Researcher: A lone tryptophan sits on a loop of our target, a GNAT-family N-acetylglutamate synthase from Dysgonomonas.

The target sequence is: MPIRNAWAADCSIIKDLLDQLGYEYPVEIIKERLEKLLESESDEVFVYTENGKVEAFITLHYSLQLAFDGDFCEIGYFVVDSSTRGKGIGKQMEEFAYQTAKNKGCSSINVFSRETRTDAHRFYERQGYKEARKFFAKGINH

The starting 64-residue minibinder is: SNEEFYLSLLSEDASEEDRAFAEKIGRAIKGVSGKESKKYRQIFFLYAHGFKEEAKKLLEEMLQ

Computed backbone of the complex, before any changes:
């Protein structure tokens, strides 16, 4: 089984994968945030490993629902290393995430993807996802 | 079931001992808090990724 929960020691490779998505935070910040996710009852982080090398990660957030029978399982970040694409790693990780959500009694598995990410949209459609709802966001000034 | 889920994560040539461990994890998760259930899942993945003796020790500590 190539998939395991992430460890705090994975923070450097997770940062490198996040950089590929266009997020650029210092590794110390990623480590702190990863540690919080690893301790959270409502969050999971999984990695795909091959020969001891981490090649992908996914974050899951479980949100309680008032009007559905079971939590929503929300994919937050999902990165497959660009040098290892085409090996079916993304499919394996999504299928694992789906089965994990099903086993936990979640009512759905959801992901938000920007309109400009057409490769991600095709991937999720192949995995059986359908466009469901509009997403509206308003920034908070600090 | 929880047992069937964790059994399904093992390789096809998993030993009888490996299967017993997966079933024990699946039973232990039933009826526990979200914090405890997450820890049992982490112990399972530690086992499945080659840290079997550490995982066994951690599981016994949880069950005491």
């Amino acid at each position: 089984m190539p998939i395991r929960n992430a460890w705090a020691a994975d923070c450097s490779i997770i940062k490198d994968l996040l950089d590929q998505l266009g997020y650029e935070y210092p590794v110390e910040i990623i480590k702190e945030r990863l540690e919080k996710l690893l301790e959270s009852e409502s969050d999971e982080v999984f990695v795909y490993t091959e020969n001891g090398k981490v090649e992908a990660f996914i974050t899951l957030h479980y949100s309680l629902q008032l009007a559905f029978d079971g939590d929503f399982c929300e994919i937050g970040y999902f990165v497959v290393d660009s040098s290892t694409r085409g090996k079916g790693i993304g499919k394996q990780m999504e299928e694992f995430a789906y089965q994990t959500a099903k086993n936990k009694g979640c009512s759905s598995i959801n992901v938000f993807s920007r309109e400009t990410r057409t490769d991600a949209h095709r991937f999720y459609e192949r995995q059986g996802y359908k466009e469901a709802r509009k997403f509206f966001a308003k920034g908070i000034n600090h | 079931s929880n047992e069937e889920f964790y059994l399904s994560l093992l390789s096809e040539d998993a030993s009888e001992e490996d299967r017993a461990f997966a079933e024990k994890i699946g039973r232990a998760i039933k009826g526990v808090s979200g914090k405890e259930s997450k820890k049992y899942r982490q112990i399972f993945f530690l086992y499945a990724h080659g840290f079997k003796e550490e995982a066994k020790k951690l599981l016994e500590e949880m069950l005491q």

Modeller: All structures here, and all gains or losses in binding, are computed rather than measured. Each trial makes replacements in the best binder so far, the template.

Researcher: Trial 1 makes G34L, R41K and Q42E in helix 3. G34 grazes target E41, R41 pairs with target E44 near the like-charged K104, and Q42 rests on target N5. What is the verdict?

Modeller: Favourable; predicted binding rises greatly, and this becomes the template. L34 nestles against target E41, S42, E44 and Y62. K41 keeps the salt bridge, meets target F46 and no longer crowds target K104, while E42 hydrogen-bonds to target N5 and W7. Added packing, less repulsion and new bonds may all contribute.

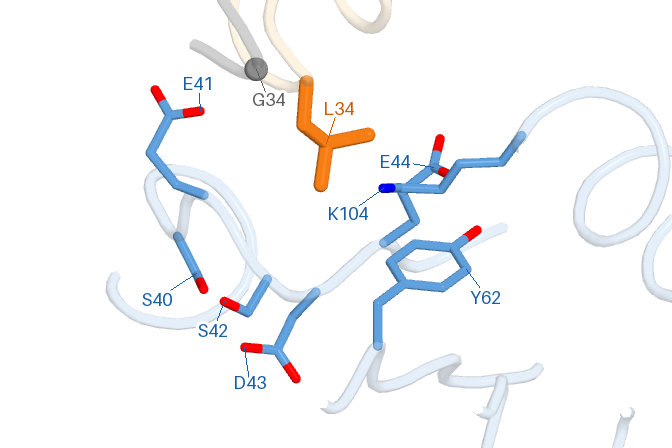
G34L is shown near target E41, S42, E44 and Y62, with the old residue gray, the new orange and the target's blue. In every panel, a dashed line is a polar contact in that particular model; the text follows the consensus of the predictions, so the two can differ.

Researcher: Trial 2 makes S1P at the binder's tip, which brushes target N103, and H49N in helix 3, which hydrogen-bonds to the backbone of target M1. Is it an upgrade?

Modeller: Yes, a predicted upgrade, and both carry forward. P1 and N49 make the same contacts as their predecessors, so the interface does not explain the gain.

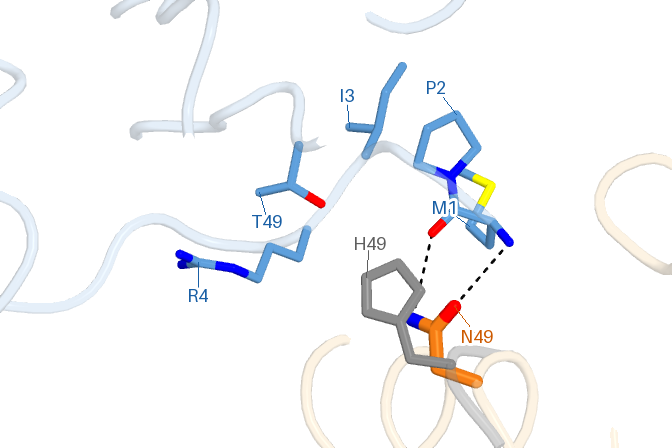
H49N is shown beside target M1, P2, I3 and R4.

Researcher: Trial 3 makes S33N in a loop and K35N in helix 3. Both old residues only skim target E41. How would you classify it?

Modeller: Strongly affinity-reducing in the prediction, with no reliable bound arrangement. Such light contacts do not explain that, though the turn into helix 3 may be disturbed.

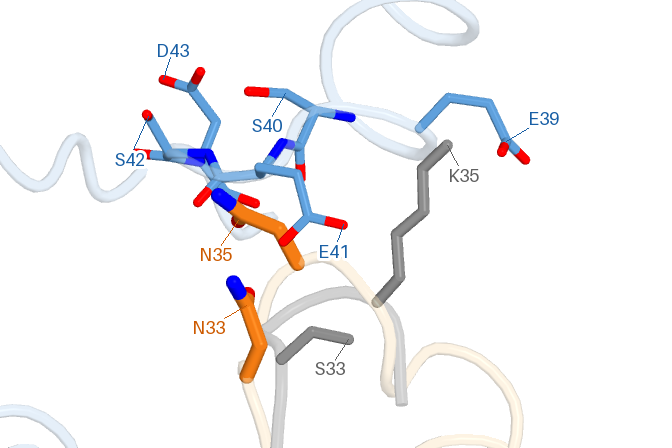
S33N and K35N are overlaid on the template's pose near target E39, S40 and E41.

Researcher: Trial 4 makes K35Q and K38R in helix 3. K35 skims target E41, while K38 hydrogen-bonds to the target backbone at L37, L38, S40 and D43. Does this outperform the template?

Modeller: No, it is predicted to underperform badly. Q35 bonds to the backbone of target S40, but R38 keeps only target L38 of those four partners. Lysine's compact ammonium group probably fits that cluster of carbonyls better than arginine's broad, flat tip.

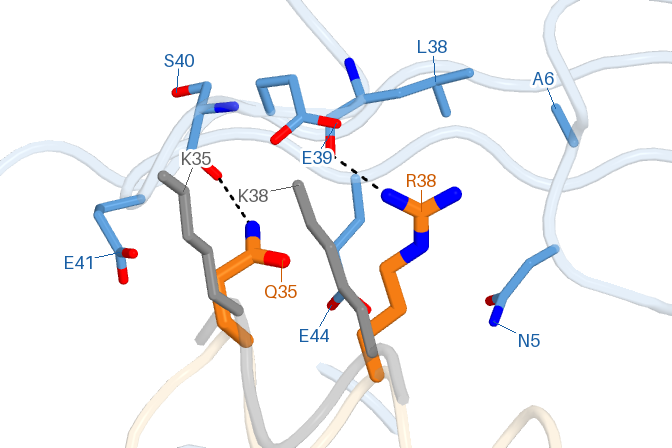
K35Q and K38R are shown with target N5, L38, S40 and E41.

Researcher: Trial 5 combines P1M, N2L and K38R. P1 and N2, at the start of helix 1, brush target N103, and K38 sits among the carbonyls. What would you anticipate?

Modeller: A decline in computed binding. L2 leans on target N103, and R38 bonds to target L38, S40 and D43 but loses L37 and the contact with E44. Arginine again looks the poorer fit, although its effect is not isolated.

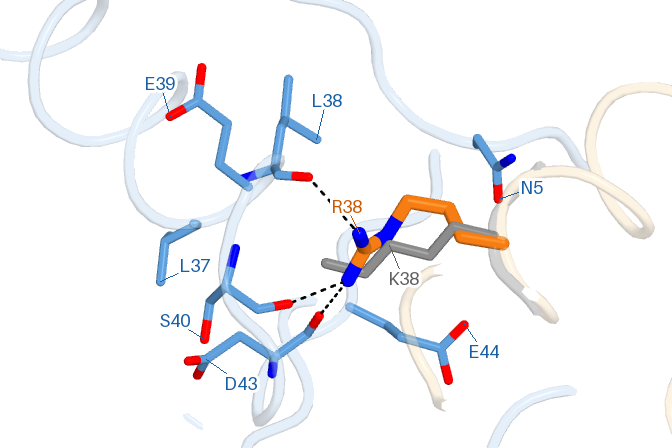
K38R is shown among target L37, L38, S40 and D43.

Researcher: Trial 6 makes N2E and F5Q in helix 1. N2 grazes target N103, and F5 lies against target F96, Q99 and N103. Which way does binding move?

Modeller: Sharply downward in the prediction, with no trustworthy placement of the binder. Glutamine probably cannot match an aromatic ring's packing on that target helix, though N2E may share the blame.

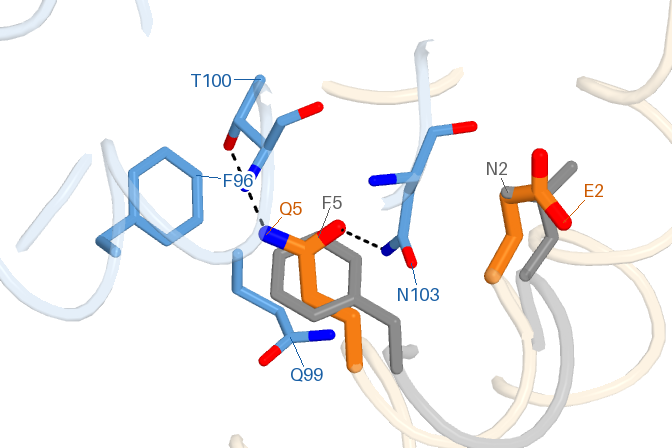
N2E and F5Q are shown with target F96, Q99, T100 and N103.

Researcher: Trial 7 pairs F5K with K38R, changing the ring on target F96 and the lysine among the target's carbonyls. Your verdict?

Modeller: Very unfavourable; predicted binding falls and the docking is uncertain. Earlier K38R variants still docked, which suggests that replacing the ring with a charge adds to the damage.

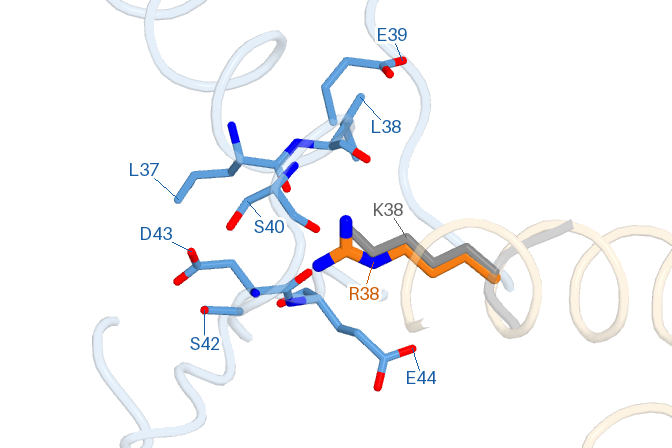
K38R is overlaid on the template's pose near target L37, L38, S40 and D43.

Researcher: Trial 8 makes K41L and E42A. K41 pairs with target E44 and touches F46, and E42 bonds to target N5 and W7. Is this an upgrade?

Modeller: No, a large predicted downgrade. L41 contacts target N5 and F46 but cannot form the salt bridge, and A42 hardly reaches target N5. Binder K35 gains a salt bridge to target E39, apparently too little to offset the lost polar bonds.

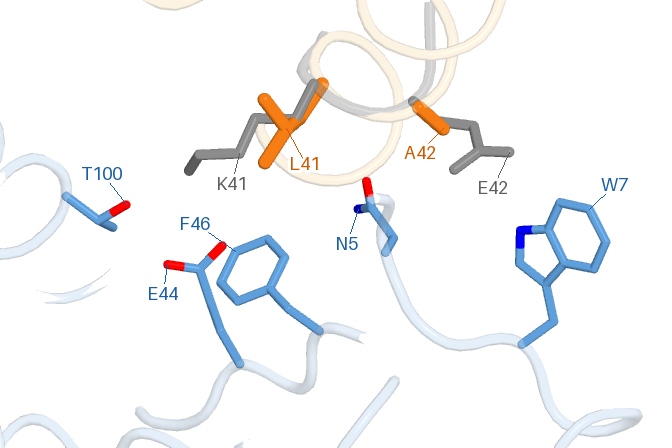
K41L and E42A are shown with target N5, W7, E44 and F46.

Researcher: Trial 9 makes F5I and K41R, at the binder's contacts with target F96 and E44 respectively. How does it classify?

Modeller: As strongly affinity-reducing in the model, without a dependable pose. The starting design docked with R41, so I suspect the shorter, branched isoleucine, though arginine could also restore the repulsion from target K104.

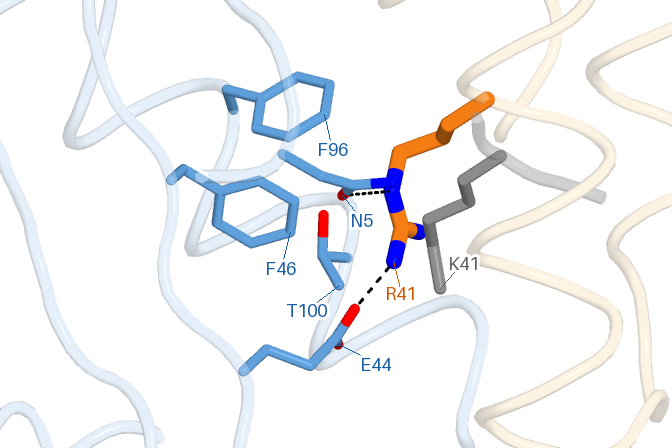
K41R is shown near target N5, E44 and F46.

Researcher: Trial 10 makes L34T and A48R in helix 3. L34 covers target E41, S42, E44 and Y62, and A48 touches target M1. Does it beat the template?

Modeller: No, it is expected to bind far worse, and no clear complex emerges. Threonine may be too short to cover leucine's patch, or arginine too bulky beside target M1.

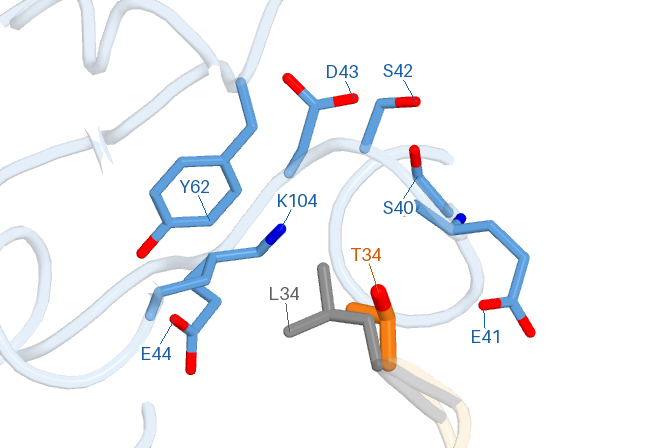
L34T is overlaid on the template's pose by target E41, S42, E44 and Y62.

Researcher: Trial 11 makes L34N, F45W and A48L. L34 and A48 sit as before, and F45, also in helix 3, is surrounded by target M1, I3, R4, N5, F46 and F96. What do you expect?

Modeller: A steep decline in predicted binding, with the binder's position unresolved. The larger residues at 45 and 48 may overcrowd the interface, while asparagine gives up leucine's nonpolar surface.

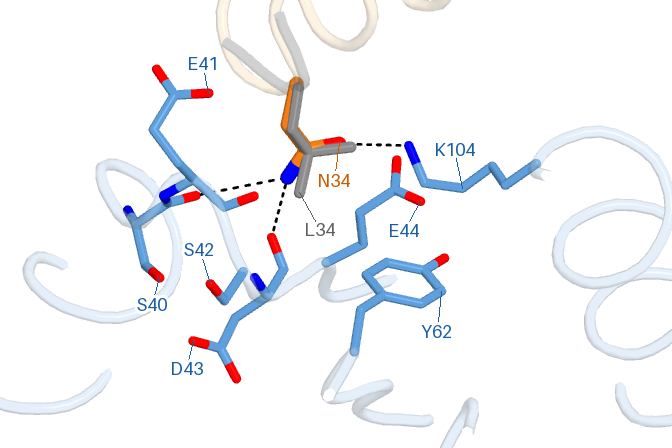
L34N is shown with target E41, S42, E44 and Y62.

Researcher: Trial 12 makes F5R, L9I and L34M. F5 and L9 in helix 1 share target F96, L9 also meets target M1, and L34 reaches target Y62. Where does binding go?

Modeller: Far downward, by the computation, and no pose is convincing. L9I and L34M are chemically mild, so losing the ring at 5 is a plausible cause, but changes in shape could matter too.

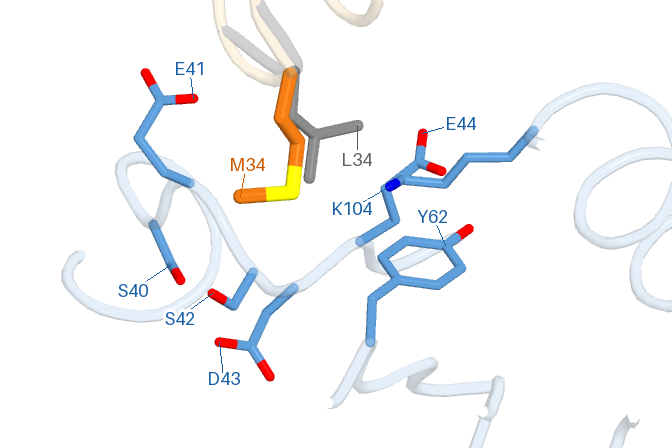
L34M is overlaid on the template's pose near target E41, S42, E44 and Y62.

Researcher: Trial 13 makes S33P and F45L. S33 skims target E41, and F45 fills the pocket by target F46 and F96. What verdict here?

Modeller: Unfavourable; modelled binding drops a long way, leaving no reliable contacts to read. Leucine may underfill the pocket, and proline may distort the binder's loop.

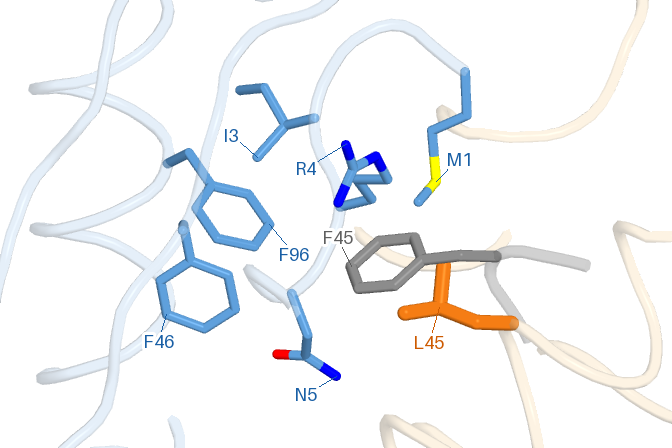
F45L is shown among target M1, I3, F46 and F96.

Researcher: Trial 14 makes I29Q in helix 2 and S37E in helix 3. Neither old residue touches the target consistently. Is it an upgrade?

Modeller: Yes, a predicted upgrade, and the new template. E37 forms a salt bridge with target K104, despite lying near the like-charged target E44, and Q29 just reaches target N103. Binder N2 gains hydrogen bonds to that N103, and binder E42 settles against target W7. The new charge pair plausibly helps, but neither replacement is tested alone.

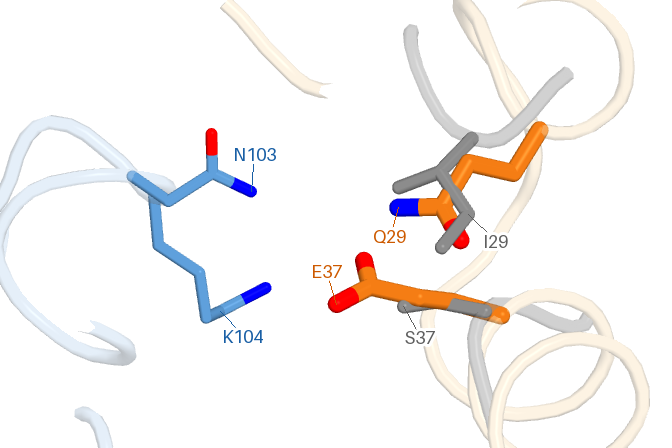
I29Q and S37E are shown with target N103 and K104.

Researcher: Trial 15 makes N2T and F45Y. N2 now bonds to target N103, and F45 occupies the pocket by target F46 and F96. How would you class it?

Modeller: Strongly affinity-reducing, as predicted, with no settled binding geometry. Tyrosine's hydroxyl may lack room or a partner in the pocket, and threonine may lose the bonds to target N103.

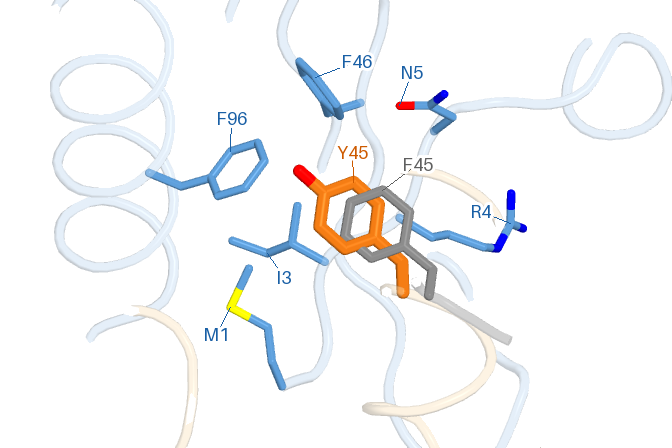
F45Y is shown among target M1, I3, R4, N5, F46 and F96.

Researcher: Trial 16 pairs L9E with F45Y. Both old residues press against target M1 and F96. Does it outperform the template?

Modeller: No, its predicted binding is far weaker, and its placement is uncertain. Glutamate would put a charge on a nonpolar patch, and tyrosine is again suspect, though never tried alone.

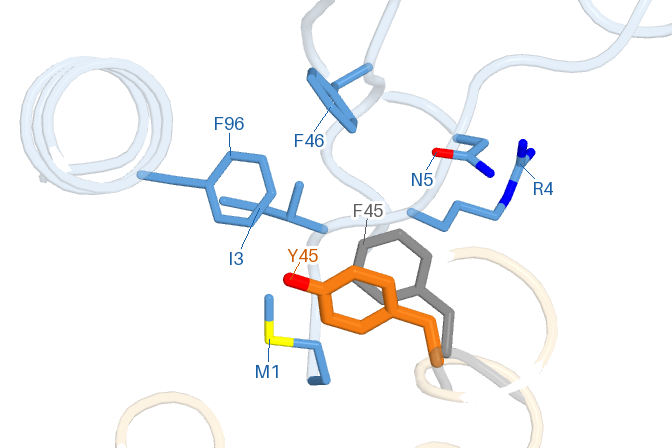
F45Y is overlaid on the template's pose near target M1, F46 and F96.

Researcher: Which design is best overall?

Modeller: The one from trial 14, carrying S1P, I29Q, G34L, S37E, R41K, Q42E and H49N. It is predicted to bind far better than the start, with a confidently modelled interface.

Its sequence is: PNEEFYLSLLSEDASEEDRAFAEKIGRAQKGVSLKEEKKYKEIFFLYANGFKEEAKKLLEEMLQ

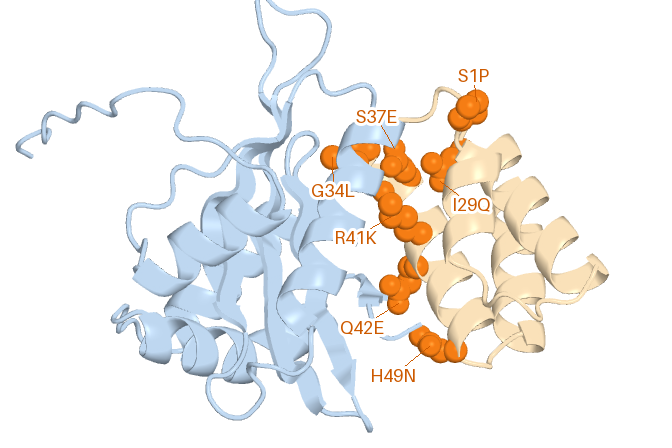
The final complex shows the target in pale blue and the binder in pale orange, with side chains changed from the start as orange spheres.

Researcher: What does this target want from a binder?

Modeller: The predictions favour a nonpolar core of binder F5, L9 and F45 around target F96, with a small A48 beside target M1 and a leucine at 34 reaching target Y62. Around that core they favour well-fitted polar groups: binder K38 in the target's backbone carbonyls, K41 paired with target E44, E42 bonded to target N5 and W7, and E37 facing target K104.

They disfavour variants that remove the binder's ring at 5, resize the one at 45, put arginine at 38, make 9 or 34 polar, or strip the polar groups from 41 and 42. Because replacements always come in groups, each single-position preference remains an inference.